The target was a gammaproteobacterial protein containing an alkyl hydroperoxide reductase subunit C/thiol-specific antioxidant domain, with this sequence: MIRLFVIATVLWLAAFSCHGQEKVEYKTYVEVGQTLPMTVFGDIQGLQIVLTDSSNNKLLVLFATWCHDSQRAMKAIMASHLATQTNIDIIGIGREESVESLKNFAAEYQLNFPLVADTDRSIYAQFANAGVPRLILIDGNNTIVKTIIAENEQPLAQVQWH

The starting binder was a nanobody of 118 residues: QVQLVESGGGLVQAGGSLRLSCVVSGSVSNVKAMGWYRQAPGKQRELVAAITIGGITNYVDSVKGRFTISKDNAKKTVYLQMNSLKPEDTADYFCNLKPKYNRAGSVWGQGTQVTVSS

Folding the sequences together gives this model.
């Protein structure tokens, strides 16, 4: 009598979430009409970014490379007019990211704007408690115009400075 | 020092085609995008088409399906293929290079005139 053991393979669906396994109530520490709490950044190439030197509108993207919603937002930016627009400054802030992880991410997504390694989370913590991606819209006077929790399939739907 | 030189403009009948070229000279680094802008008499300069280093393109709605931007990295050249030309496309066409870091400012070519007769 040959006993056949059938091994059932269970497919584990790993859902990667930008929040981990527990939900935290999102808080935003900046408000529309407020000036930016920080205007000078060092990027992953070792170059300084000074937002107050530019009168362009700005898009600040707070993200994590491992976050699917962040990846979707970055793809959407690069597929949009924002990727080629000369009168908008885009800066990505990698929450708890290394320079190396951000360099790899920029190459993979063919990003064409500066990235900042916020390795100790100190930059992100000035804007929010949790959740990525976050989009912060800033006018030419470095005043916050809009904040967006961009966790949906159309992360750029509300990206308008007027 | 980066310089942009346009060529390929001229007079063409409505429904005709032109191909503009923009040759980049000098050392080029940290580029966000290159593009074509146009300015008709009495109008502001407007974006026509743009292309990123990775080949992502964008167009103003009035030229979609008629104009194609492309690049040849080996020749350091950006092209604008203009098909089905209309009198409304009559303008001075300028090549632009947008650096990744806005402190450097954009680089502009001298322009090339396109005239579409009806």
């Amino acid at each position: 009598m040959i006993r056949l053991f059938v091994i059932a393979t269970v497919l584990w669906l790993a859902a990667f979430s930008c929040h981990g396994q527990e939900k935290v109530e999102y808080k935003t520490y900046v408000e529309v009409g407020q000036t930016l709490p920080m205007t000078v950044f060092g990027d992953i190439q070792g170059l300084q970014i000074v937002l107050t030197d530019s009168s362009n509108n700005k898009l600040l993207v707070l993200f994590a490379t491992w976050c699917h919603d962040s990846q979707r937002a970055m793809k959407a930016i690069m597929a949009s007019h924002l990727a080629t627009q000369t009168n908008i400054d885009i800066i990505g802030i990698g929450r708890e990211e290394s320079v190396e992880s951000l360099k790899n991410f920029a190459a993979e997504y063919q990003l064409n704007f500066p990235l900042v390694a916020d390795t100790d989370r100190s930059i992100y913590a000035q804007f929010a408690n949790a959740g990525v991606p976050r989009l912060i819209l800033i006018d030419g006077n470095n005043t916050i115009v809009k904040t967006i929790i961009a966790e949906n399939e159309q992360p750029l739907a509300q990206v308008q400075w007027h | 020092q980066v310089q942009l030189v346009e060529s390929g403009g001229g007079l063409v009948q409505a429904g005709g085609s032109l191909r503009l070229s923009c040759v980049v000279s000098g050392s080029v680094s940290n580029v966000k995008a290159m593009g074509w802008y146009r300015q008709a008499p009495g109008k502001q300069r407007e974006l026509v088409a743009a292309i990123t280093i990775g080949g992502i393109t964008n167009y103003v709605d009035s030229v979609k399906g008629r104009f194609t931007i492309s690049k040849d990295n080996a020749k350091k050249t950006v092209y604008l293929q203009m098909n089905s030309l209309k009198p409304e496309d009559t303008a001075d066409y300028f090549c632009n290079l947008k650096p990744k870091y806005n402190r450097a400012g954009s680089v502009w070519g001298q322009g090339t005139q396109v005239t579409v007769s009806s």

Every structure and binding outcome here came from computer prediction, and none was measured in an experiment. Numbering runs sequentially along each chain, without an antibody scheme.

Let's begin at the site. On one side, binder A33, A50 and N58 gathered around target T84, on a helix, with binder I56 against target M78. Just beyond, binder Y37 and K98 hydrogen-bonded to target T86, and binder K32, in CDR1, bonded to target N112 and the backbone of target L82, Q85 and I88. CDR3 covered the other side. Its K100 lay along the target's N112, F113 and P114 loop, while its Y101 and N102 hydrogen-bonded to target D43 and D89, respectively.

Each step mutated the working design, meaning the best binder so far.

Consider first A33->Q with K98->N, which tended to worsen predicted binding. Binder A33, in CDR1, had rested on target T84, and binder K98, in CDR3, had bonded to the backbone of target T86. The variant could not be placed reliably, so the effects of lengthening one side chain and of shortening and neutralizing the other remained unclear. The starting sequence stayed as the working design.

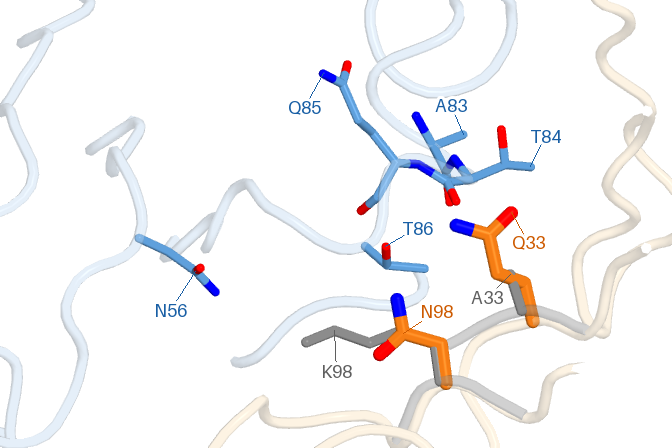
A33->Q and K98->N are overlaid on the earlier pose, with old side chains gray, new ones orange, and target residues, including T84 and T86, blue. Throughout, dashed lines are the polar contacts of just the one model drawn; the discussion ignores those that don't recur across predictions.

The next step looked at K100->M, in CDR3, and the predicted call was greatly enhanced binding. Methionine lay against the same target residues as lysine had: N112, F113 and P114. It offered similar reach and flexibility without the charge, which probably suited the nonpolar phenylalanine and proline rings. Elsewhere, binder N30 gained a hydrogen bond to target Q45, and binder Y37 lost its bond to target T86. The mutation was kept.

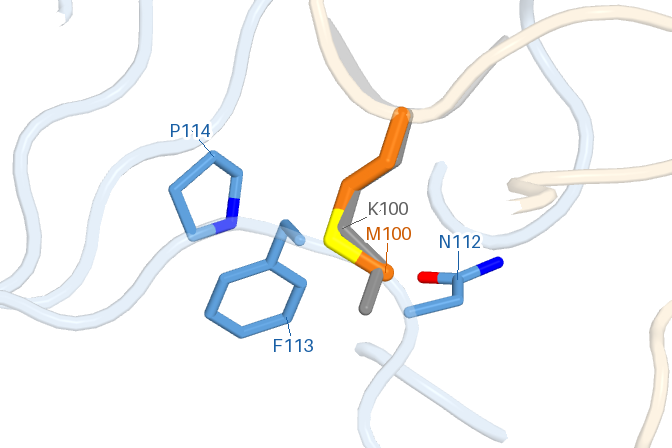
K100->M is shown beside target N112, F113 and P114.

In terms of modelled binding, I56->T with A104->Y made the binder superior to the working design. In CDR2, isoleucine had leaned on target M78. Threonine instead hydrogen-bonded to that residue's backbone and nestled against target A79 and A83, a plausible fit for a side chain bearing both a hydroxyl and a methyl. The new CDR3 tyrosine only grazed target L47. Both mutations were carried forward, their contributions unseparated, although binder N58 lost its hydrogen bond to target T84.

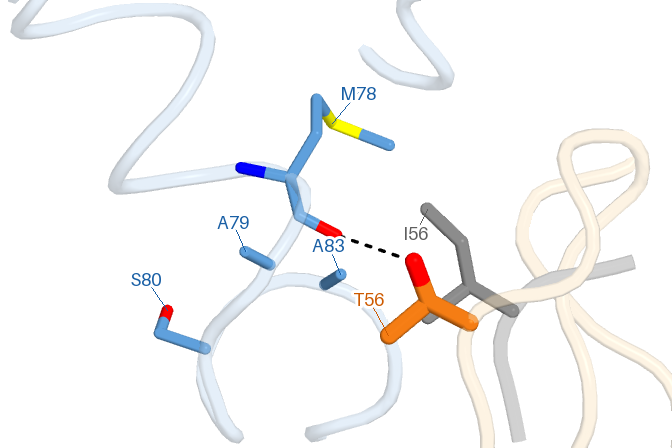
I56->T appears with target M78, A79, S80 and A83.

According to the prediction, N102->R with R103->N made the binder much worse at holding the target. In CDR3, N102 had hydrogen-bonded to target D89, while R103 had brushed target L47 and Q48. You might expect an aspartate to welcome arginine, yet the swap gave no dependable binding arrangement. Perhaps the short amide's geometry mattered more than charge. Neither mutation was kept.

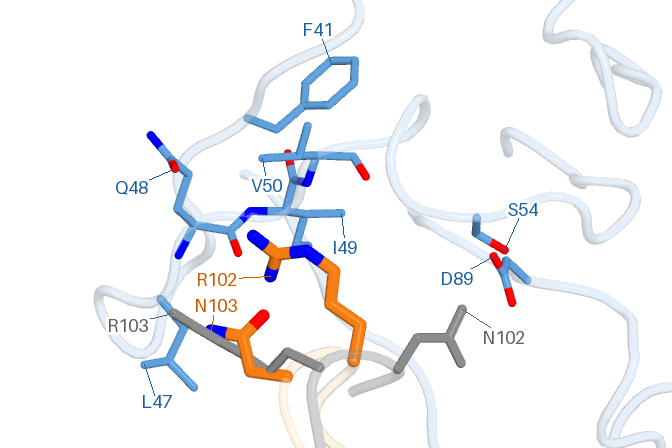
N102->R and R103->N are overlaid on the earlier pose near target L47, Q48 and D89.

Now take I51->T with Y104->G, which sharply worsened predicted binding. Binder position 51, in CDR2, went from no persistent contact to a faint one with target T84, and binder position 104 lost its light touch on target L47. Those small changes did not explain so large a drop. Threonine may have disturbed the nanobody's own packing, or glycine may have loosened CDR3. The pair was discarded.

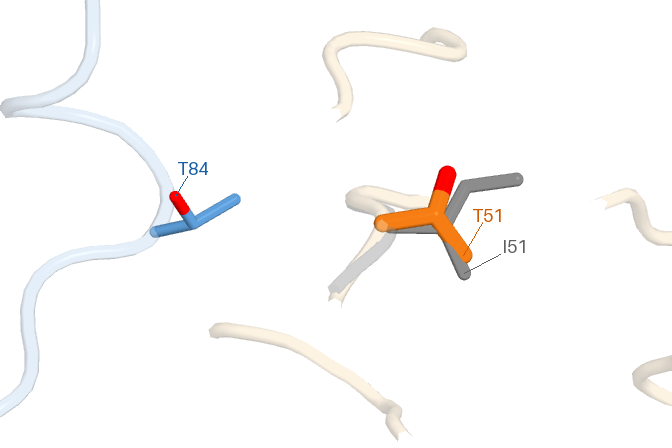
I51->T is shown with target T84.

For N30->F with M100->F, the predicted call was greatly reduced binding. Binder N30, in CDR1, had been skimming target Q45, and binder M100 had lain along target N112, F113 and P114. With both phenylalanines present, the binder's position became uncertain. A rigid ring may have fitted that loop less readily than methionine, although position 30 could equally have been responsible. The working design stood.

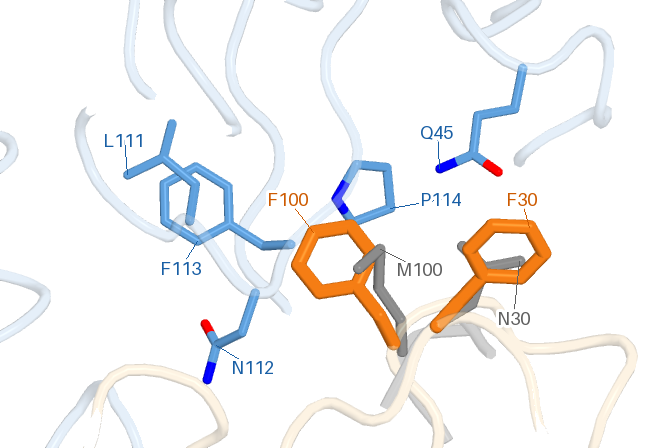
N30->F and M100->F are overlaid on the earlier pose near target Q45, N112, F113 and P114.

As far as computed binding went, N58->I with K98->E left the binder far inferior to the working design. Binder N58, in CDR2, had hydrogen-bonded to target H81 and rested on target T84, while binder K98 had lain against target T86. The nanobody adopted a different pose, in which neither replacement held a lasting contact. Losing the polar amide, reversing the charge, or both could have caused this, and both mutations were dropped.

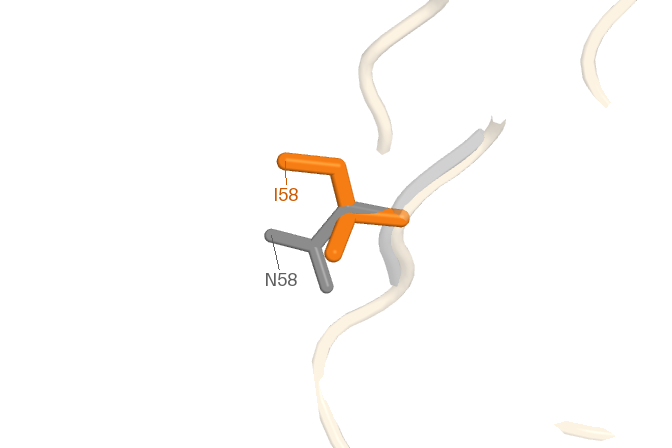
N58->I is shown with the earlier binder overlaid on the variant's pose.

By the prediction, A33->L with R103->K made the binder better at holding the target. Binder A33 by then had no stable contact, and leucine reached target T84, plausibly meeting its methyl group with a larger nonpolar surface. Binder A50 meanwhile lost its contact with that threonine. In CDR3, lysine grazed only target L47, where arginine had also brushed target Q48. The two mutations joined the working design and shared the credit.

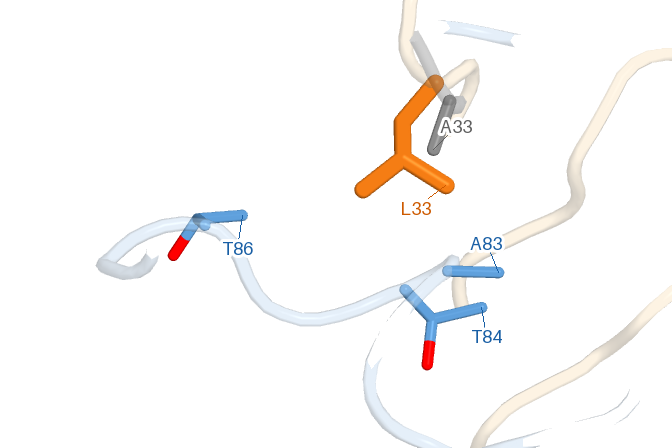
A33->L appears beside target A83, T84 and T86.

Consider next K98->E with Y104->L, which tended to worsen modelled binding. Glutamate still rested on target T86, as lysine had, while leucine gave up tyrosine's slight contact with target L47. Binder K32 even gained a hydrogen bond to the backbone of target Q85, so the contacts offered no clear explanation. A negative charge may have been unwelcome at binder position 98, but it was never tested alone. Neither mutation was retained.

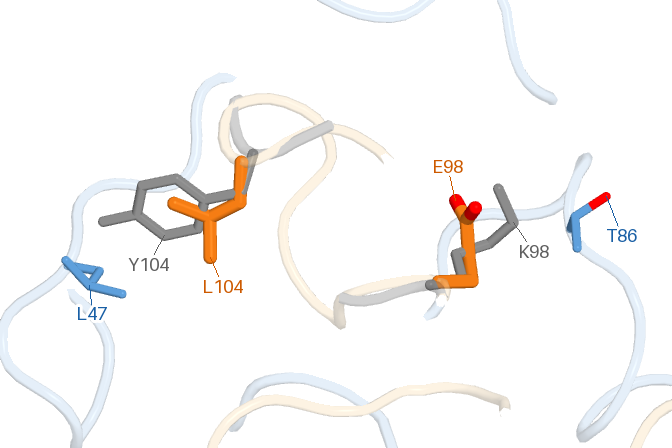
K98->E and Y104->L are shown with target T86 and L47.

Another step looked at K32->P with G54->K, and the prediction called for much weaker binding. The backbone of binder K32 had hydrogen-bonded to target N112, and binder G54, in CDR2, had just reached target Q110. No trustworthy pose emerged afterward. Proline lacks a backbone amide hydrogen, and glycine permits turns that lysine resists, so either mutation might have distorted its loop. Both were set aside.

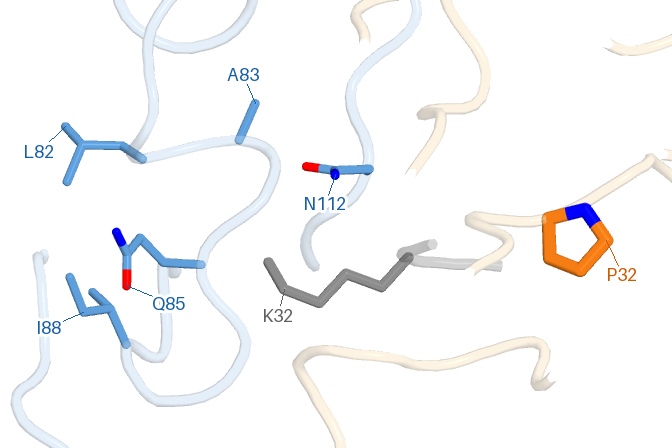
K32->P is overlaid on the earlier pose among target L82, Q85, I88 and N112.

In predicted binding, N58->G made the binder far inferior to the working design. Asparagine had sat against target T84, whereas glycine made no consistent contact, and the pose shifted. Because this mutation came alone, we can assign the loss to binder position 58. A side chain there probably braced CDR2 against the target helix or limited its flexibility. The asparagine stayed.

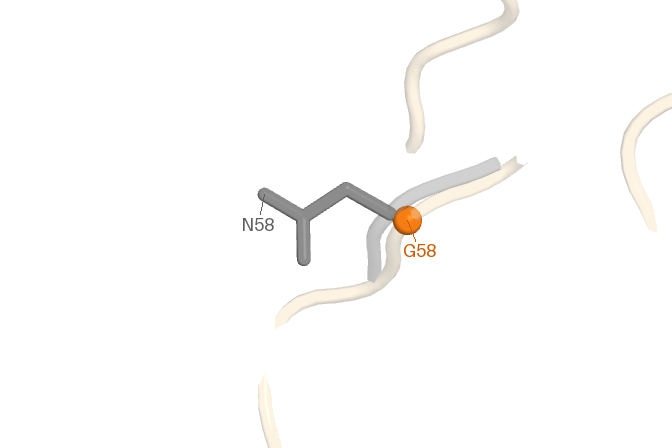
N58->G is shown with the earlier binder superimposed on the variant's pose.

According to the computation, N58->T with Y104->I made the binder better at holding the target. Threonine preserved the contact with target T84, and isoleucine touched target L47 as lightly as tyrosine had. The gains appeared elsewhere: binder N30 settled against target Q45, and binder K32 and K103 hydrogen-bonded to the backbones of target Q85 and Q48, respectively. The pair may have helped the loops seat themselves, and both mutations entered the working design.

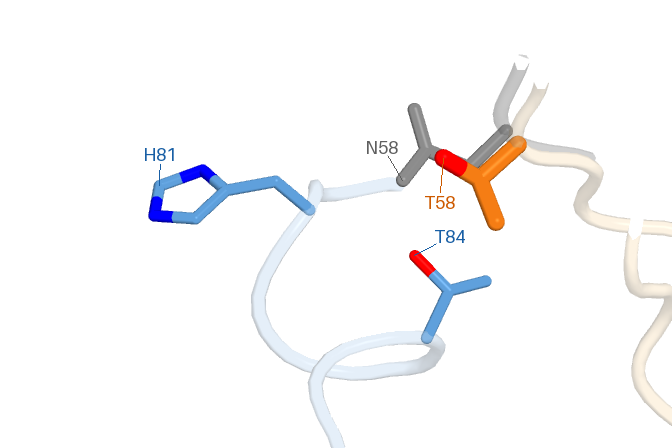
N58->T appears beside target H81 and T84.

Take G54->S with Y101->K, which greatly worsened expected binding. Binder G54 had made only glancing contact with target Q110. Binder Y101, however, had both hydrogen-bonded to target D43 and pressed against target L47, I49 and P114. The variant had no reliable placement. Lysine could in principle pair with aspartate, but it probably made a poor substitute for a ring among those nonpolar residues. Serine may also have contributed, and neither was kept.

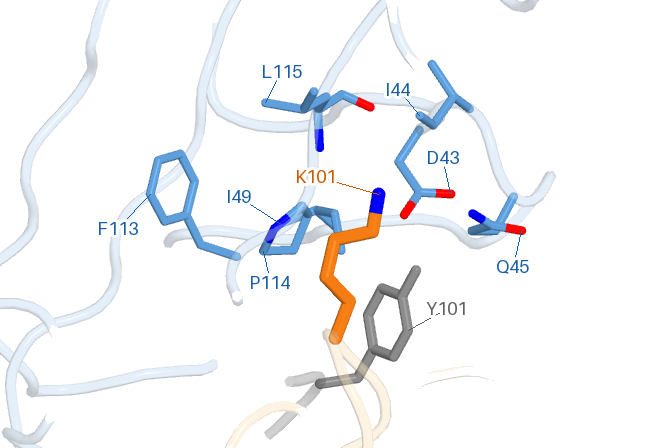
Y101->K is overlaid on the earlier pose near target D43, I49 and P114.

When K32->H was tried with L33->S, the predicted call was sharply reduced binding. In CDR1, K32 had bonded to target N112 and the backbone of target Q85, while L33 had covered target T84. The new contacts could not be established with confidence. Histidine may have lacked lysine's reach, and serine offered little of leucine's nonpolar surface. The working design was unchanged.

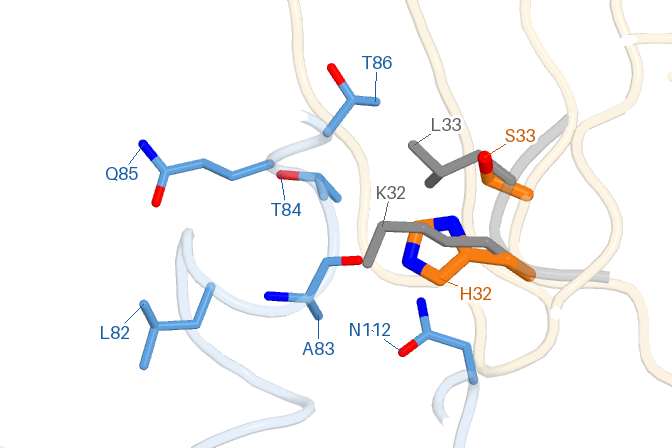
K32->H and L33->S are overlaid on the earlier pose near target T84, Q85 and N112.

For modelled binding, T52->Q with Y101->M left the binder well below the working design. Binder T52, in CDR2, had fitted against target A83, and binder Y101 had occupied the patch around target D43. No convincing pose was found. Methionine was nonpolar but supplied neither ring nor hydroxyl, and glutamine may have been too long beside the helix. This pair was dropped.

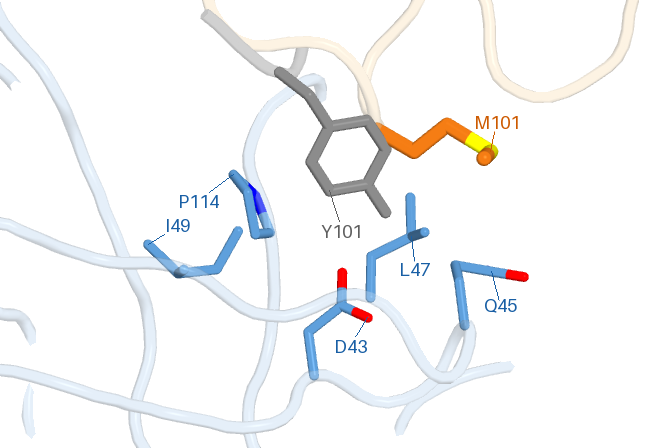
Y101->M is overlaid on the earlier pose with target D43, L47, I49 and P114.

The prediction was that T57->Y with Y101->F made the binder far worse at holding the target. Phenylalanine retained the ring but lacked the hydroxyl that had presumably bonded to target D43. It is tempting to blame that alone, but binder T57, in CDR2, had only skimmed target T84, and a bulky tyrosine there might have crowded the helix. The pose was too uncertain to decide, and neither mutation went forward.

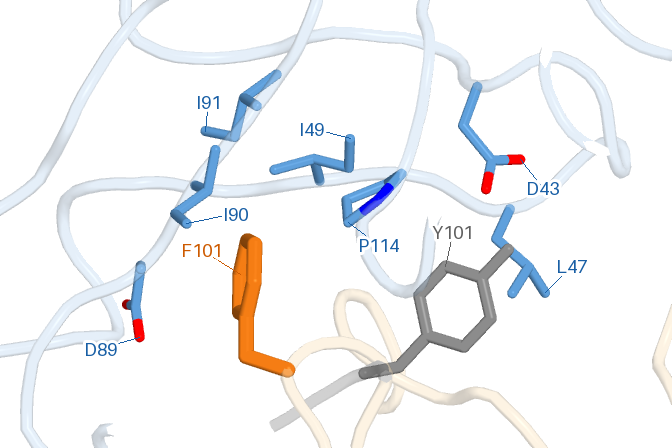
Y101->F is shown among target D43, L47, I49, D89 and P114.

Consider K32->Y with I53->G, which worsened computed binding by a wide margin. Binder K32 had held its hydrogen bonds to target Q85 and N112, and binder I53, in CDR2, had leaned on target Q110. The variant sat differently, with neither new residue in sustained contact. Tyrosine may have been too bulky for lysine's place, while glycine removed a packing surface. Both were rejected.

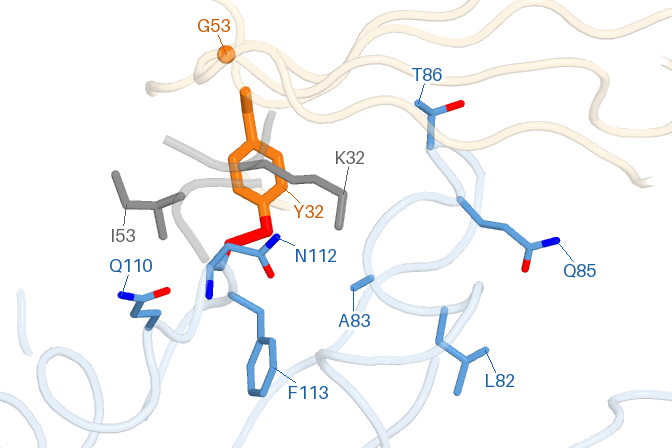
K32->Y and I53->G are shown with target Q85, Q110, N112 and their neighbours.

The best design overall therefore carried A33->L, I56->T, N58->T, K100->M, R103->K and A104->I, the last by way of tyrosine. It had a confidently modelled interface and was predicted to bind far better than the start.

Here is its sequence: QVQLVESGGGLVQAGGSLRLSCVVSGSVSNVKLMGWYRQAPGKQRELVAAITIGGTTTYVDSVKGRFTISKDNAKKTVYLQMNSLKPEDTADYFCNLKPMYNKIGSVWGQGTQVTVSS

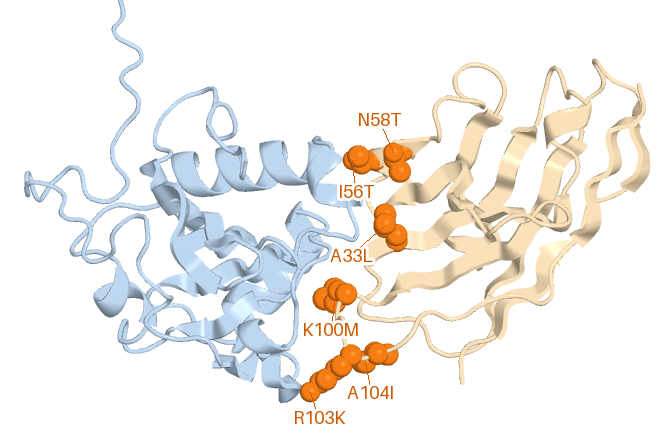
The final complex is shown with the target pale blue, the binder pale orange, and side chains that differ from the start as orange spheres.

So what did this target want from a binder? In CDR3, the predictions favored flexible, uncharged methionine at position 100 against target N112, F113 and P114, the one gain traced to a single mutation. They also favored keeping binder Y101, with a hydroxyl for target D43 and a ring for target L47, I49 and P114. Around it, binder N102 bonded to target D89, binder K103 to the backbone of target Q48, and binder K98 rested on target T86.

Along the target helix, the favored design offered nonpolar L33 and small, polar T58 to target T84, and its T56 bonded to the backbone of target M78. Binder T52 and I53 supplied packing against target A83 and Q110, while long, slender binder K32 linked target Q85 and N112.

The predictions argued most directly against glycine at binder position 58. With less certainty, because the mutations came in pairs, they also argued against replacing the binder's K32, K98, Y101 or N102, putting a ring at its position 100, or introducing glycine at its positions 53 and 104.